The binder, a nanobody, covered a surface of a bacterial DUF427 domain-containing protein formed by an exposed strand, a helical stretch near the N-terminus and several neighbouring loops. All structures and binding outcomes were computational estimates, and none was measured.

Target sequence: MAKIPSWIRPARENWTYHGQTRPPFAVPPEAGQESVWDYPRPPRIESDSREVVVSRNGIEIARTNRALRVLETASPPTYYLPPLDVRVDYLAEASGDSICEWKGLARYWSVALPDQRLLQNAAWSYEDPFEGCEQIAGYFSFYASLLECYVDGTRVKPQPGTIYGGWVTHEVVGPFKGESGSENW

Starting binder sequence: QVQLVESGGGSVQAGGSLRLSCAASGSTISTYTMAWFRQAPGKGREGVAVIDKYPLYADAVKGRFTISQDNAKNTLYLQMNSLKPEDTAMYYCAALNRGGSSILSLIPDFYDYWGQGTQVTVSS

A model of the two together, with the target as the first chain:
Amino acid sequence: MAKIPSWIRPARENWTYHGQTRPPFAVPPEAGQESVWDYPRPPRIESDSREVVVSRNGIEIARTNRALRVLETASPPTYYLPPLDVRVDYLAEASGDSICEWKGLARYWSVALPDQRLLQNAAWSYEDPFEGCEQIAGYFSFYASLLECYVDGTRVKPQPGTIYGGWVTHEVVGPFKGESGSENW
Amino acid sequence: QVQLVESGGGSVQAGGSLRLSCAASGSTISTYTMAWFRQAPGKGREGVAVIDKYPLYADAVKGRFTISQDNAKNTLYLQMNSLKPEDTAMYYCAALNRGGSSILSLIPDFYDYWGQGTQVTVSS
């Protein structure tokens, strides 16, 4: 695990919402649903045994029943897939990088399939995550805006905002970070 | 909405230095994630450096380039040292309307506002 740099601490402490109290604009969940506004900060990581599939135009990139869900206030869950369940031969290291105050430095991957257009920066991983996120080290996550992503056979919808990679399923209600006006969430 | 104007480009021999400036107007840069991108002829736009409360650099420029900003002057800078012919490109200032330091990214598709660019040419 990587050390948390001292300049990261203010970013971690600068959030209004931490999941302890649902704000009044949050959609109330029905039976079998969860509010993303109940998710914590710092994020929680939990196992998900449902079948997760990632594909593009009929080609399977990943299939697992051992995904991890990362749950952070205001965001739909991000799904992290173990590398042994991913066709890593379809992934090419991309030049783009991002850093998350909770997870650390992200490496980006493009999806390169035979006879198809390259999907730049369609996936990411944290090779050396910050303390607290060790469980996702080397796991891959995928943008549902660029790839066909399924949980339990149902196609997910992408989280709003191009930088965010959460997956919206029927079981989660928002509003979601990435929507218009959500810069403080 | 922020408007961005780059300056400071030019021609220099390999090993030389240049300092780029990006003057911002219409909004305060302290409320944005600010970045430099570059584009060589026939190539895609690639990330060079990004800064909010701390910087992130592309591997190709680490140790040679320094990103900084002066909030009082509403200006972003890129100090480029030990320039190589491979650094020849149009350099763009970009802003992502994202308060705080939640995510820093060198991926151009995330950025909302762009300058018109300034040319840097490094001769061998």

Residues were numbered sequentially along each chain, without an antibody numbering scheme. Every change was made in the binder and compared with the parent sequence, meaning the best design up to that point. At the outset, binder CDR3 ran alongside target D97–E101, joined to it by backbone hydrogen bonds, while CDR2 reached the helix.

## Design 1: S105K

With S105K, the binder was predicted to grip the target more loosely than the parent sequence did. The CDR3 serine had hydrogen-bonded to target S98. Lysine gave up that bond and reached target Y108, Y143 and the I163 backbone instead, while binder I103 lost contact with target I163. The longer side chain may have crowded its neighbour, and the change was discarded.

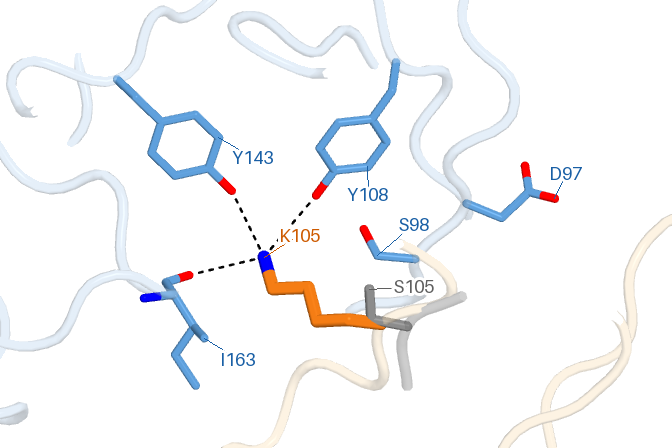
S105K among target D97, S98, Y108, Y143 and I163, with the old side chain in gray, the new one in orange and target residues in blue. Only one of the repeated predictions is pictured each time, with dashes for its possible hydrogen bonds; the discussion ignores those that don't recur across predictions.

## Design 2: L104F

In the calculations, L104F appeared to compromise binding severely. The CDR3 leucine had rested against target I99 and shared a backbone hydrogen bond with it. The phenylalanine form could not be placed reliably, so no contacts explained the loss, although the ring may have been too bulky. Leucine was retained.

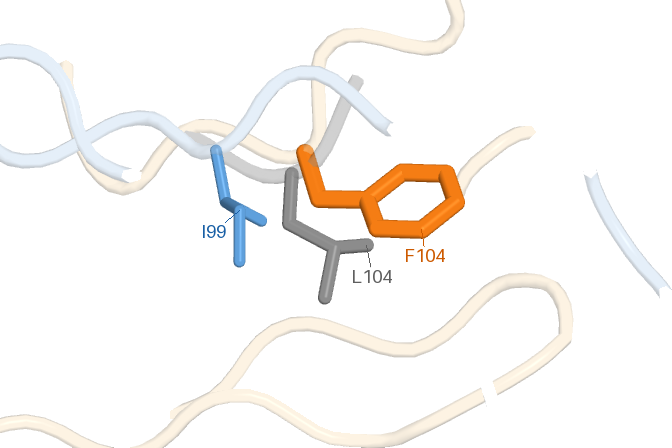
L104F beside target I99.

## Design 3: S101I

S101I seemed to hurt predicted binding badly and was dropped. This CDR3 serine had only grazed target E101, and the variant gave no trustworthy model of the complex. A branched, hydrophobic residue might have disturbed the shape of the loop, but the contacts offered no evidence on this.

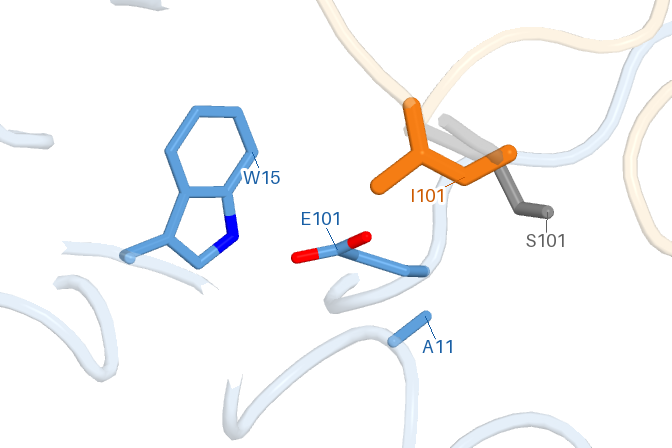
S101I near target A11, W15 and E101.

## Design 4: R98K

The R98K form was predicted to perform better than the parent sequence and replaced it. The CDR3 arginine had hydrogen-bonded to the backbone of target E183, whereas lysine only brushed target S182 and E183. Meanwhile, the backbone of binder G100 gained a hydrogen bond to target K177. Removing the large guanidinium group may have let the loop settle more favourably.

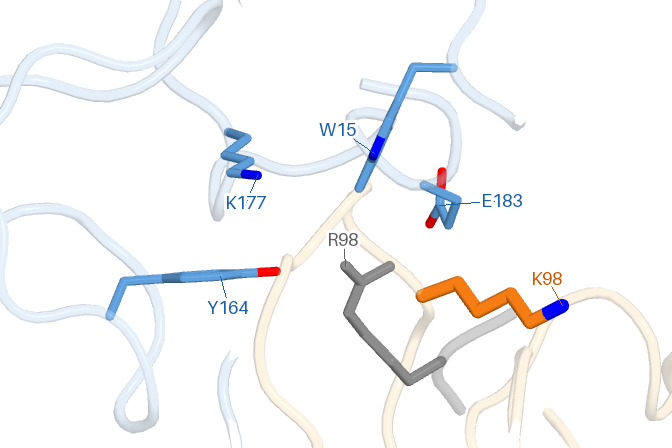
R98K with target W15, Y164, K177 and E183.

## Design 5: K98P

After K98P, the modelled grip was about as tight as that of the parent sequence, so lysine stayed. Proline nestled against target G178 and E183, and binder T31, Y54 and S102 picked up contacts with target E183, P10 and W15, respectively. However, binder K53 left target A11 and W15, and binder Y54 left target I8. The gains and losses may have cancelled.

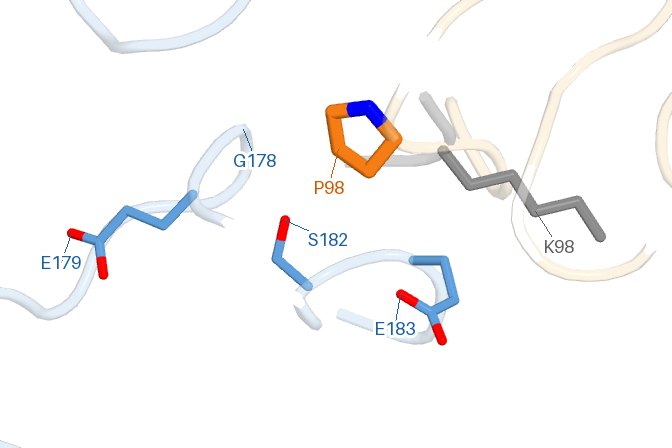
K98P near target G178, E179, S182 and E183, with the old binder superimposed on the new pose.

## Design 6: I107V

I107V appeared to weaken computed binding and was not kept. Valine touched the same target residues as the CDR3 isoleucine, G96, Y108 and N121, but with one carbon fewer it probably filled the space less well. Binder I103 and L104 gained contacts with target Y164 and W7, respectively, while binder K53 and Y54 lost some around the helix.

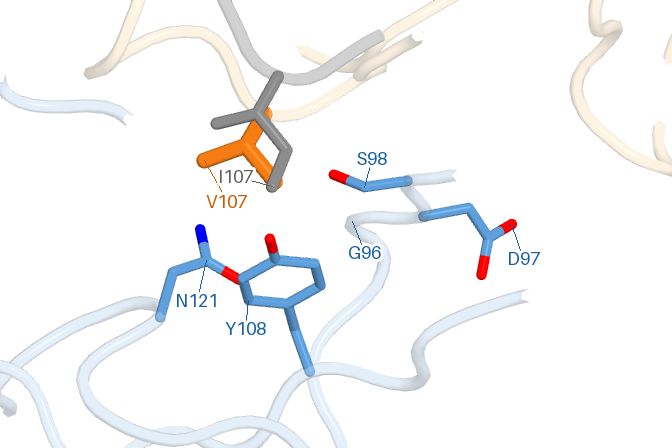
I107V among target G96, D97, S98, Y108 and N121.

## Design 7: Y54S

Y54S was predicted to do substantial harm to binding, and tyrosine was retained. Its ring, in CDR2, had bridged target W7, I8 and A11 in the helix and target I99 and E101 across from them. Serine reached only W7, probably leaving much of this largely hydrophobic patch uncovered. Binder K53 also lost target A11 and W15, and binder S102 lost a hydrogen bond to target E72.

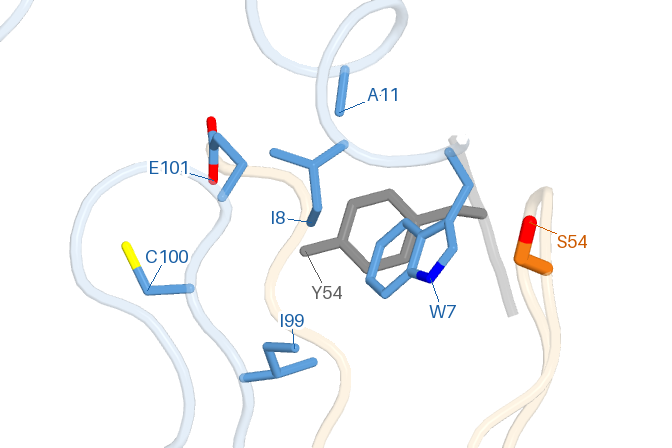
Y54S with target W7, I8, A11, I99, C100 and E101.

## Design 8: L104W

Against the target, the modelled L104W form fared far worse than the parent sequence and was set aside. Tryptophan preserved the backbone bond to target I99 and added side-chain contacts with target W7, I8 and I99. Binder Y54 lost target I8, however, and binder K53 lost target A11 and W15. The indole apparently intruded on the patch that CDR2 had occupied.

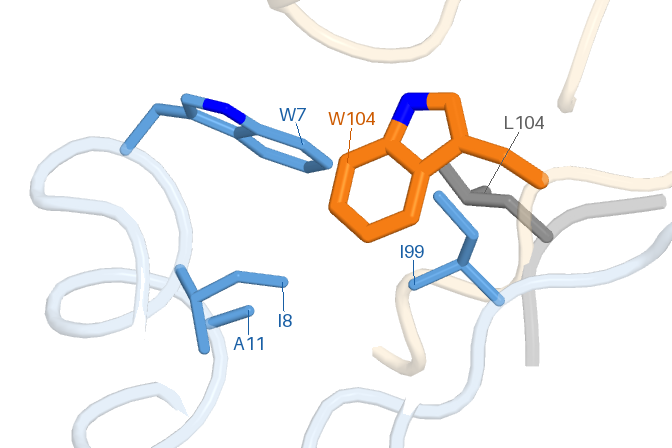
L104W against target W7, I8, A11 and I99.

## Design 9: Y54R

Once Y54R was made, the expected grip was much looser than that of the parent sequence. Like serine, arginine kept only target W7, and binder K53 and S102 lost the same contacts as in design 7. Length evidently did not substitute for a flat, mostly nonpolar ring, and the change was rejected.

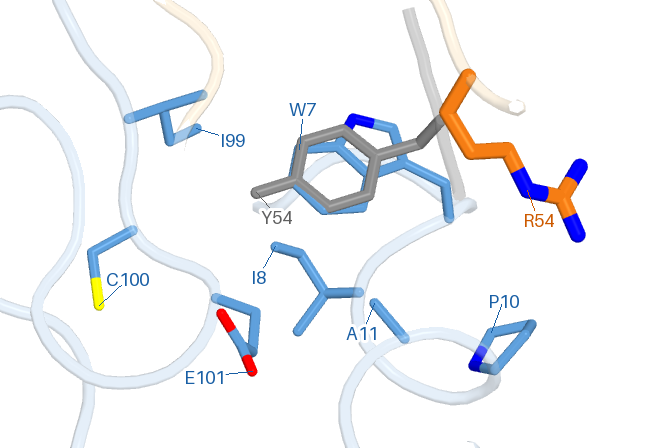
Y54R with target W7, I8, P10, A11, I99, C100 and E101.

## Design 10: I103L

By computation, I103L appeared to impair binding, so isoleucine remained at this CDR3 position. Leucine kept the contacts with target C100 and I163 and added target S98. Yet binder G100 lost its hydrogen bond to target K177, and binder S102 lost those to target E72 and E101. Moving the side-chain branch point may have shifted the adjoining backbone.

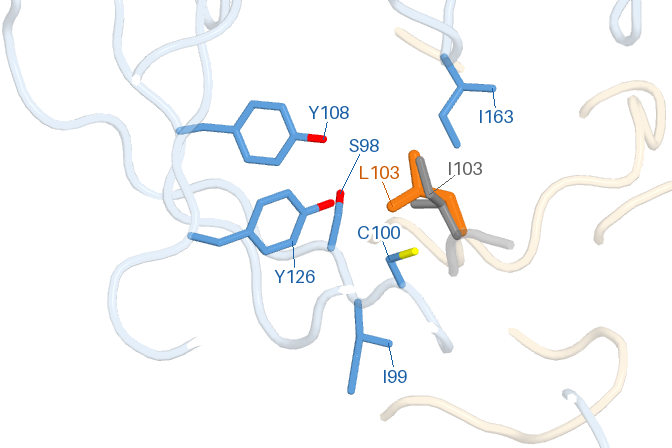
I103L among target S98, I99, C100, Y108, Y126 and I163.

## Design 11: L56F

L56F seemed to help predicted binding, and this design became the parent sequence. The CDR2 leucine had lain against target S98 and I99, and phenylalanine extended that footprint to target D97 and L105. Broader coverage of the strand probably outweighed the contacts lost between binder K53, S102 and I103 and target W15, E101 and C100, respectively.

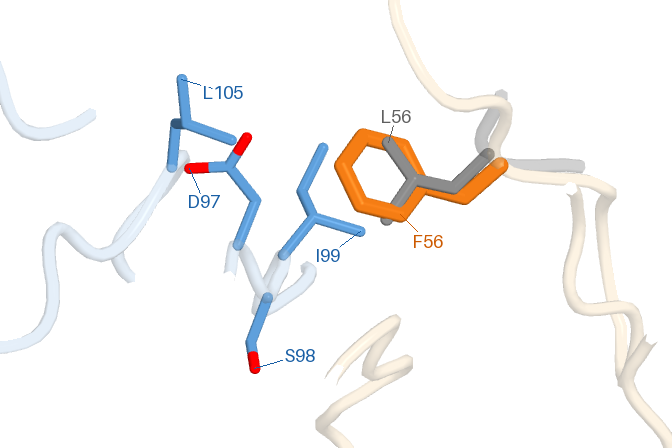
L56F against target D97, S98, I99 and L105.

## Design 12: L96I

The L96I form was computed to be on a par with the parent sequence and was not carried forward. Either isomer at this CDR3 position touched target I163, suggesting that the hydrophobic contact tolerated a different shape. A new hydrogen bond from the backbone of binder G99 to target Y164 brought no evident advantage.

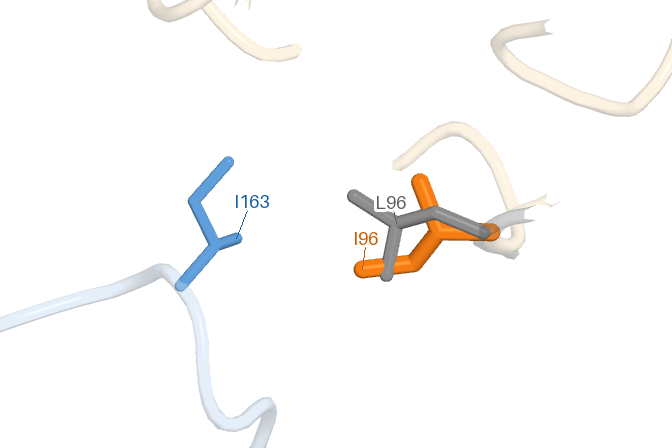
L96I beside target I163.

## Design 13: Y54F

With Y54F, the binder was expected to hold the target about as tightly as the parent sequence did, and tyrosine stayed. Phenylalanine kept the contacts with target W7, I8, A11 and I99, and the bond from binder G99 to target Y164 appeared again. Taken with the serine and arginine results, this suggested that the ring mattered and the hydroxyl was dispensable.

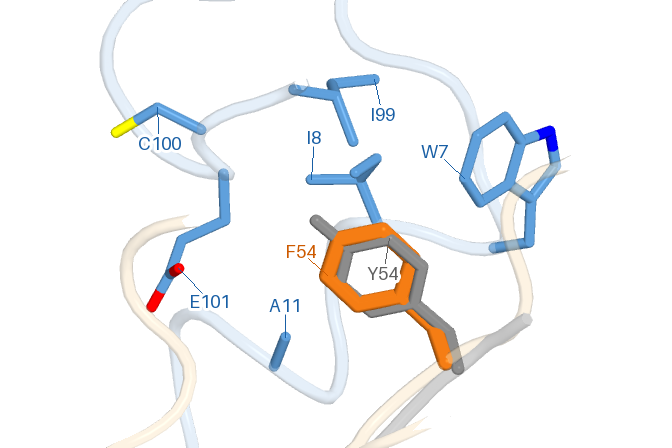
Y54F with target W7, I8, A11, I99, C100 and E101.

## Design 14: K98P

K98P, now made alongside F56, appeared to boost computed binding and gave the new parent sequence. Lysine had touched target E183, and proline engaged both G178 and E183. Binder T31 in CDR1 also reached target E183, and binder Y54 and S102 gained contacts with target E101. Proline may have steadied the loop. Unlike in design 5, no contacts were lost elsewhere, which could explain why the same change fared differently in this background.

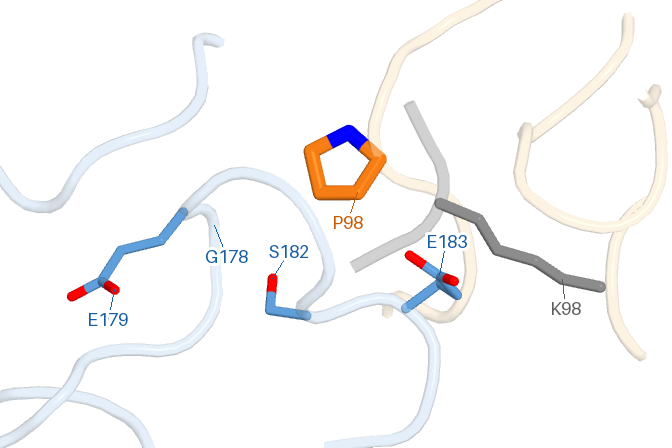
K98P near target G178, E179, S182 and E183.

## Design 15: L104F

L104F again seemed to hurt predicted binding greatly and was discarded. This time the complex could be modelled, with phenylalanine keeping the backbone bond to target I99 and pressing against target W7 and I99. Binder Y54 lost target I8 and E101. As with tryptophan, an aromatic ring here probably competed with Y54 for space.

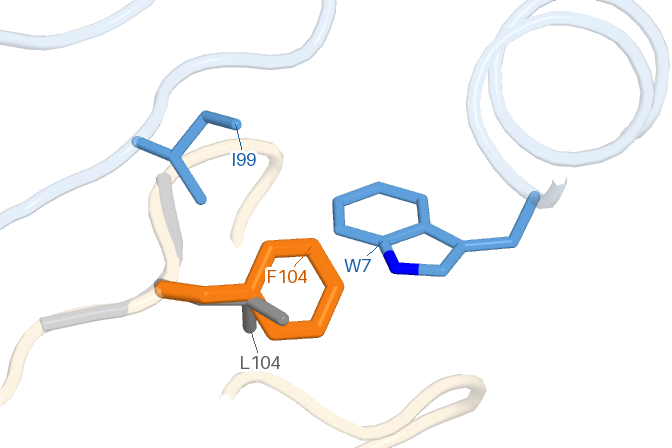
L104F against target W7 and I99.

## Design 16: L104N

The L104N form was predicted to perform about as well as the parent sequence, which was left unchanged. Asparagine, close to leucine in size but polar, kept the backbone bond to target I99, and the other contacts were undisturbed. Modest size therefore seemed more important here than hydrophobicity.

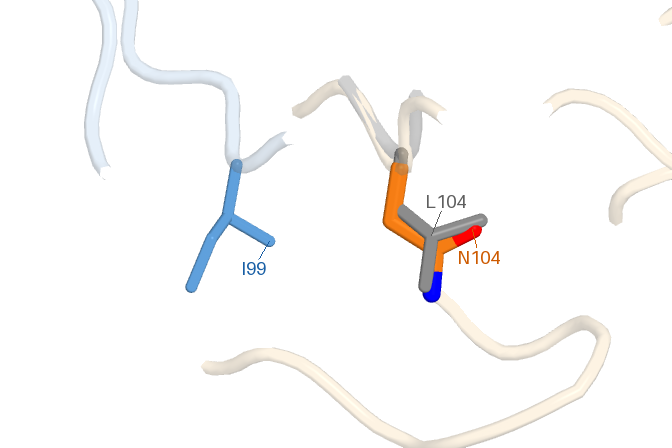
L104N beside target I99.

## Design 17: S105Q

After S105Q, the modelled grip was looser than that of the parent sequence, and serine was kept. Glutamine traded the hydrogen bond to target S98 for one to target Y108, while still touching target I163. Binder I103 lost target I163, as it had with lysine, and the backbone of binder F110 lost its bond to target T162. Both longer residues apparently made new bonds at their neighbours' expense.

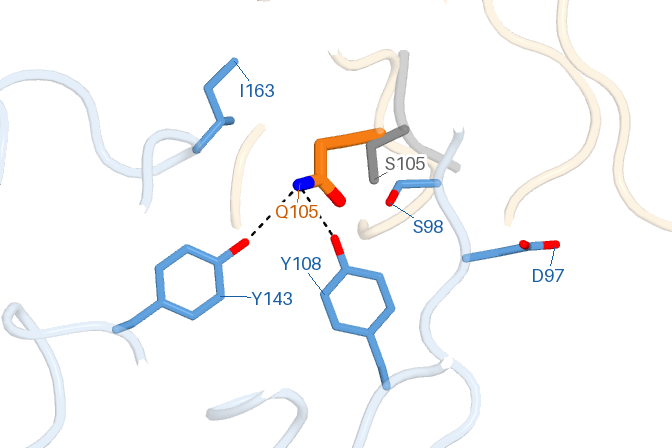
S105Q among target D97, S98, Y108, Y143 and I163.

## Final design and preferences of the target

The best sequence was design 14, which differed from the start by L56F+R98P and was predicted to bind far better, with a confidently modelled interface.

Final binder sequence: QVQLVESGGGSVQAGGSLRLSCAASGSTISTYTMAWFRQAPGKGREGVAVIDKYPFYADAVKGRFTISQDNAKNTLYLQMNSLKPEDTAMYYCAALNPGGSSILSLIPDFYDYWGQGTQVTVSS

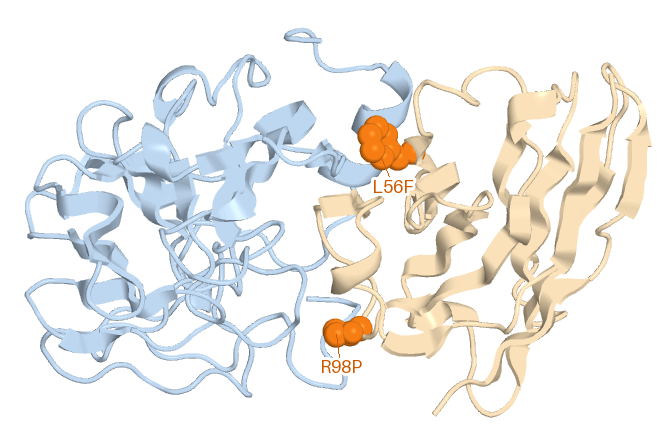
The whole final complex, with the target in pale blue, the binder in pale orange and side chains that differed from the start as orange spheres.

The predictions favoured an interface built on backbone hydrogen bonds from binder S102, L104 and L106 to target E101, I99 and D97, respectively. In CDR2, they favoured an aromatic ring at binder position 54, either tyrosine or phenylalanine, over the target helix and I99, and phenylalanine at 56 across the strand. Around target I163, isoleucine was preferred to leucine at binder 103, either served at 96, and binder F110, which was never varied, added further contacts. Isoleucine was preferred to valine at binder 107, against target Y108. Proline suited binder 98, beside target G178 and E183, although it improved on lysine only with F56 present.

Elsewhere the predictions favoured compact side chains: serine at binder 101, leucine or asparagine at 104, and serine at 105, bonded to target S98. They argued against isoleucine at binder 101, aromatic rings at 104, long polar residues at 105 and removal of the ring at 54. Added contacts did not improve predicted binding when they displaced binder Y54 or I103 from their partners on the target.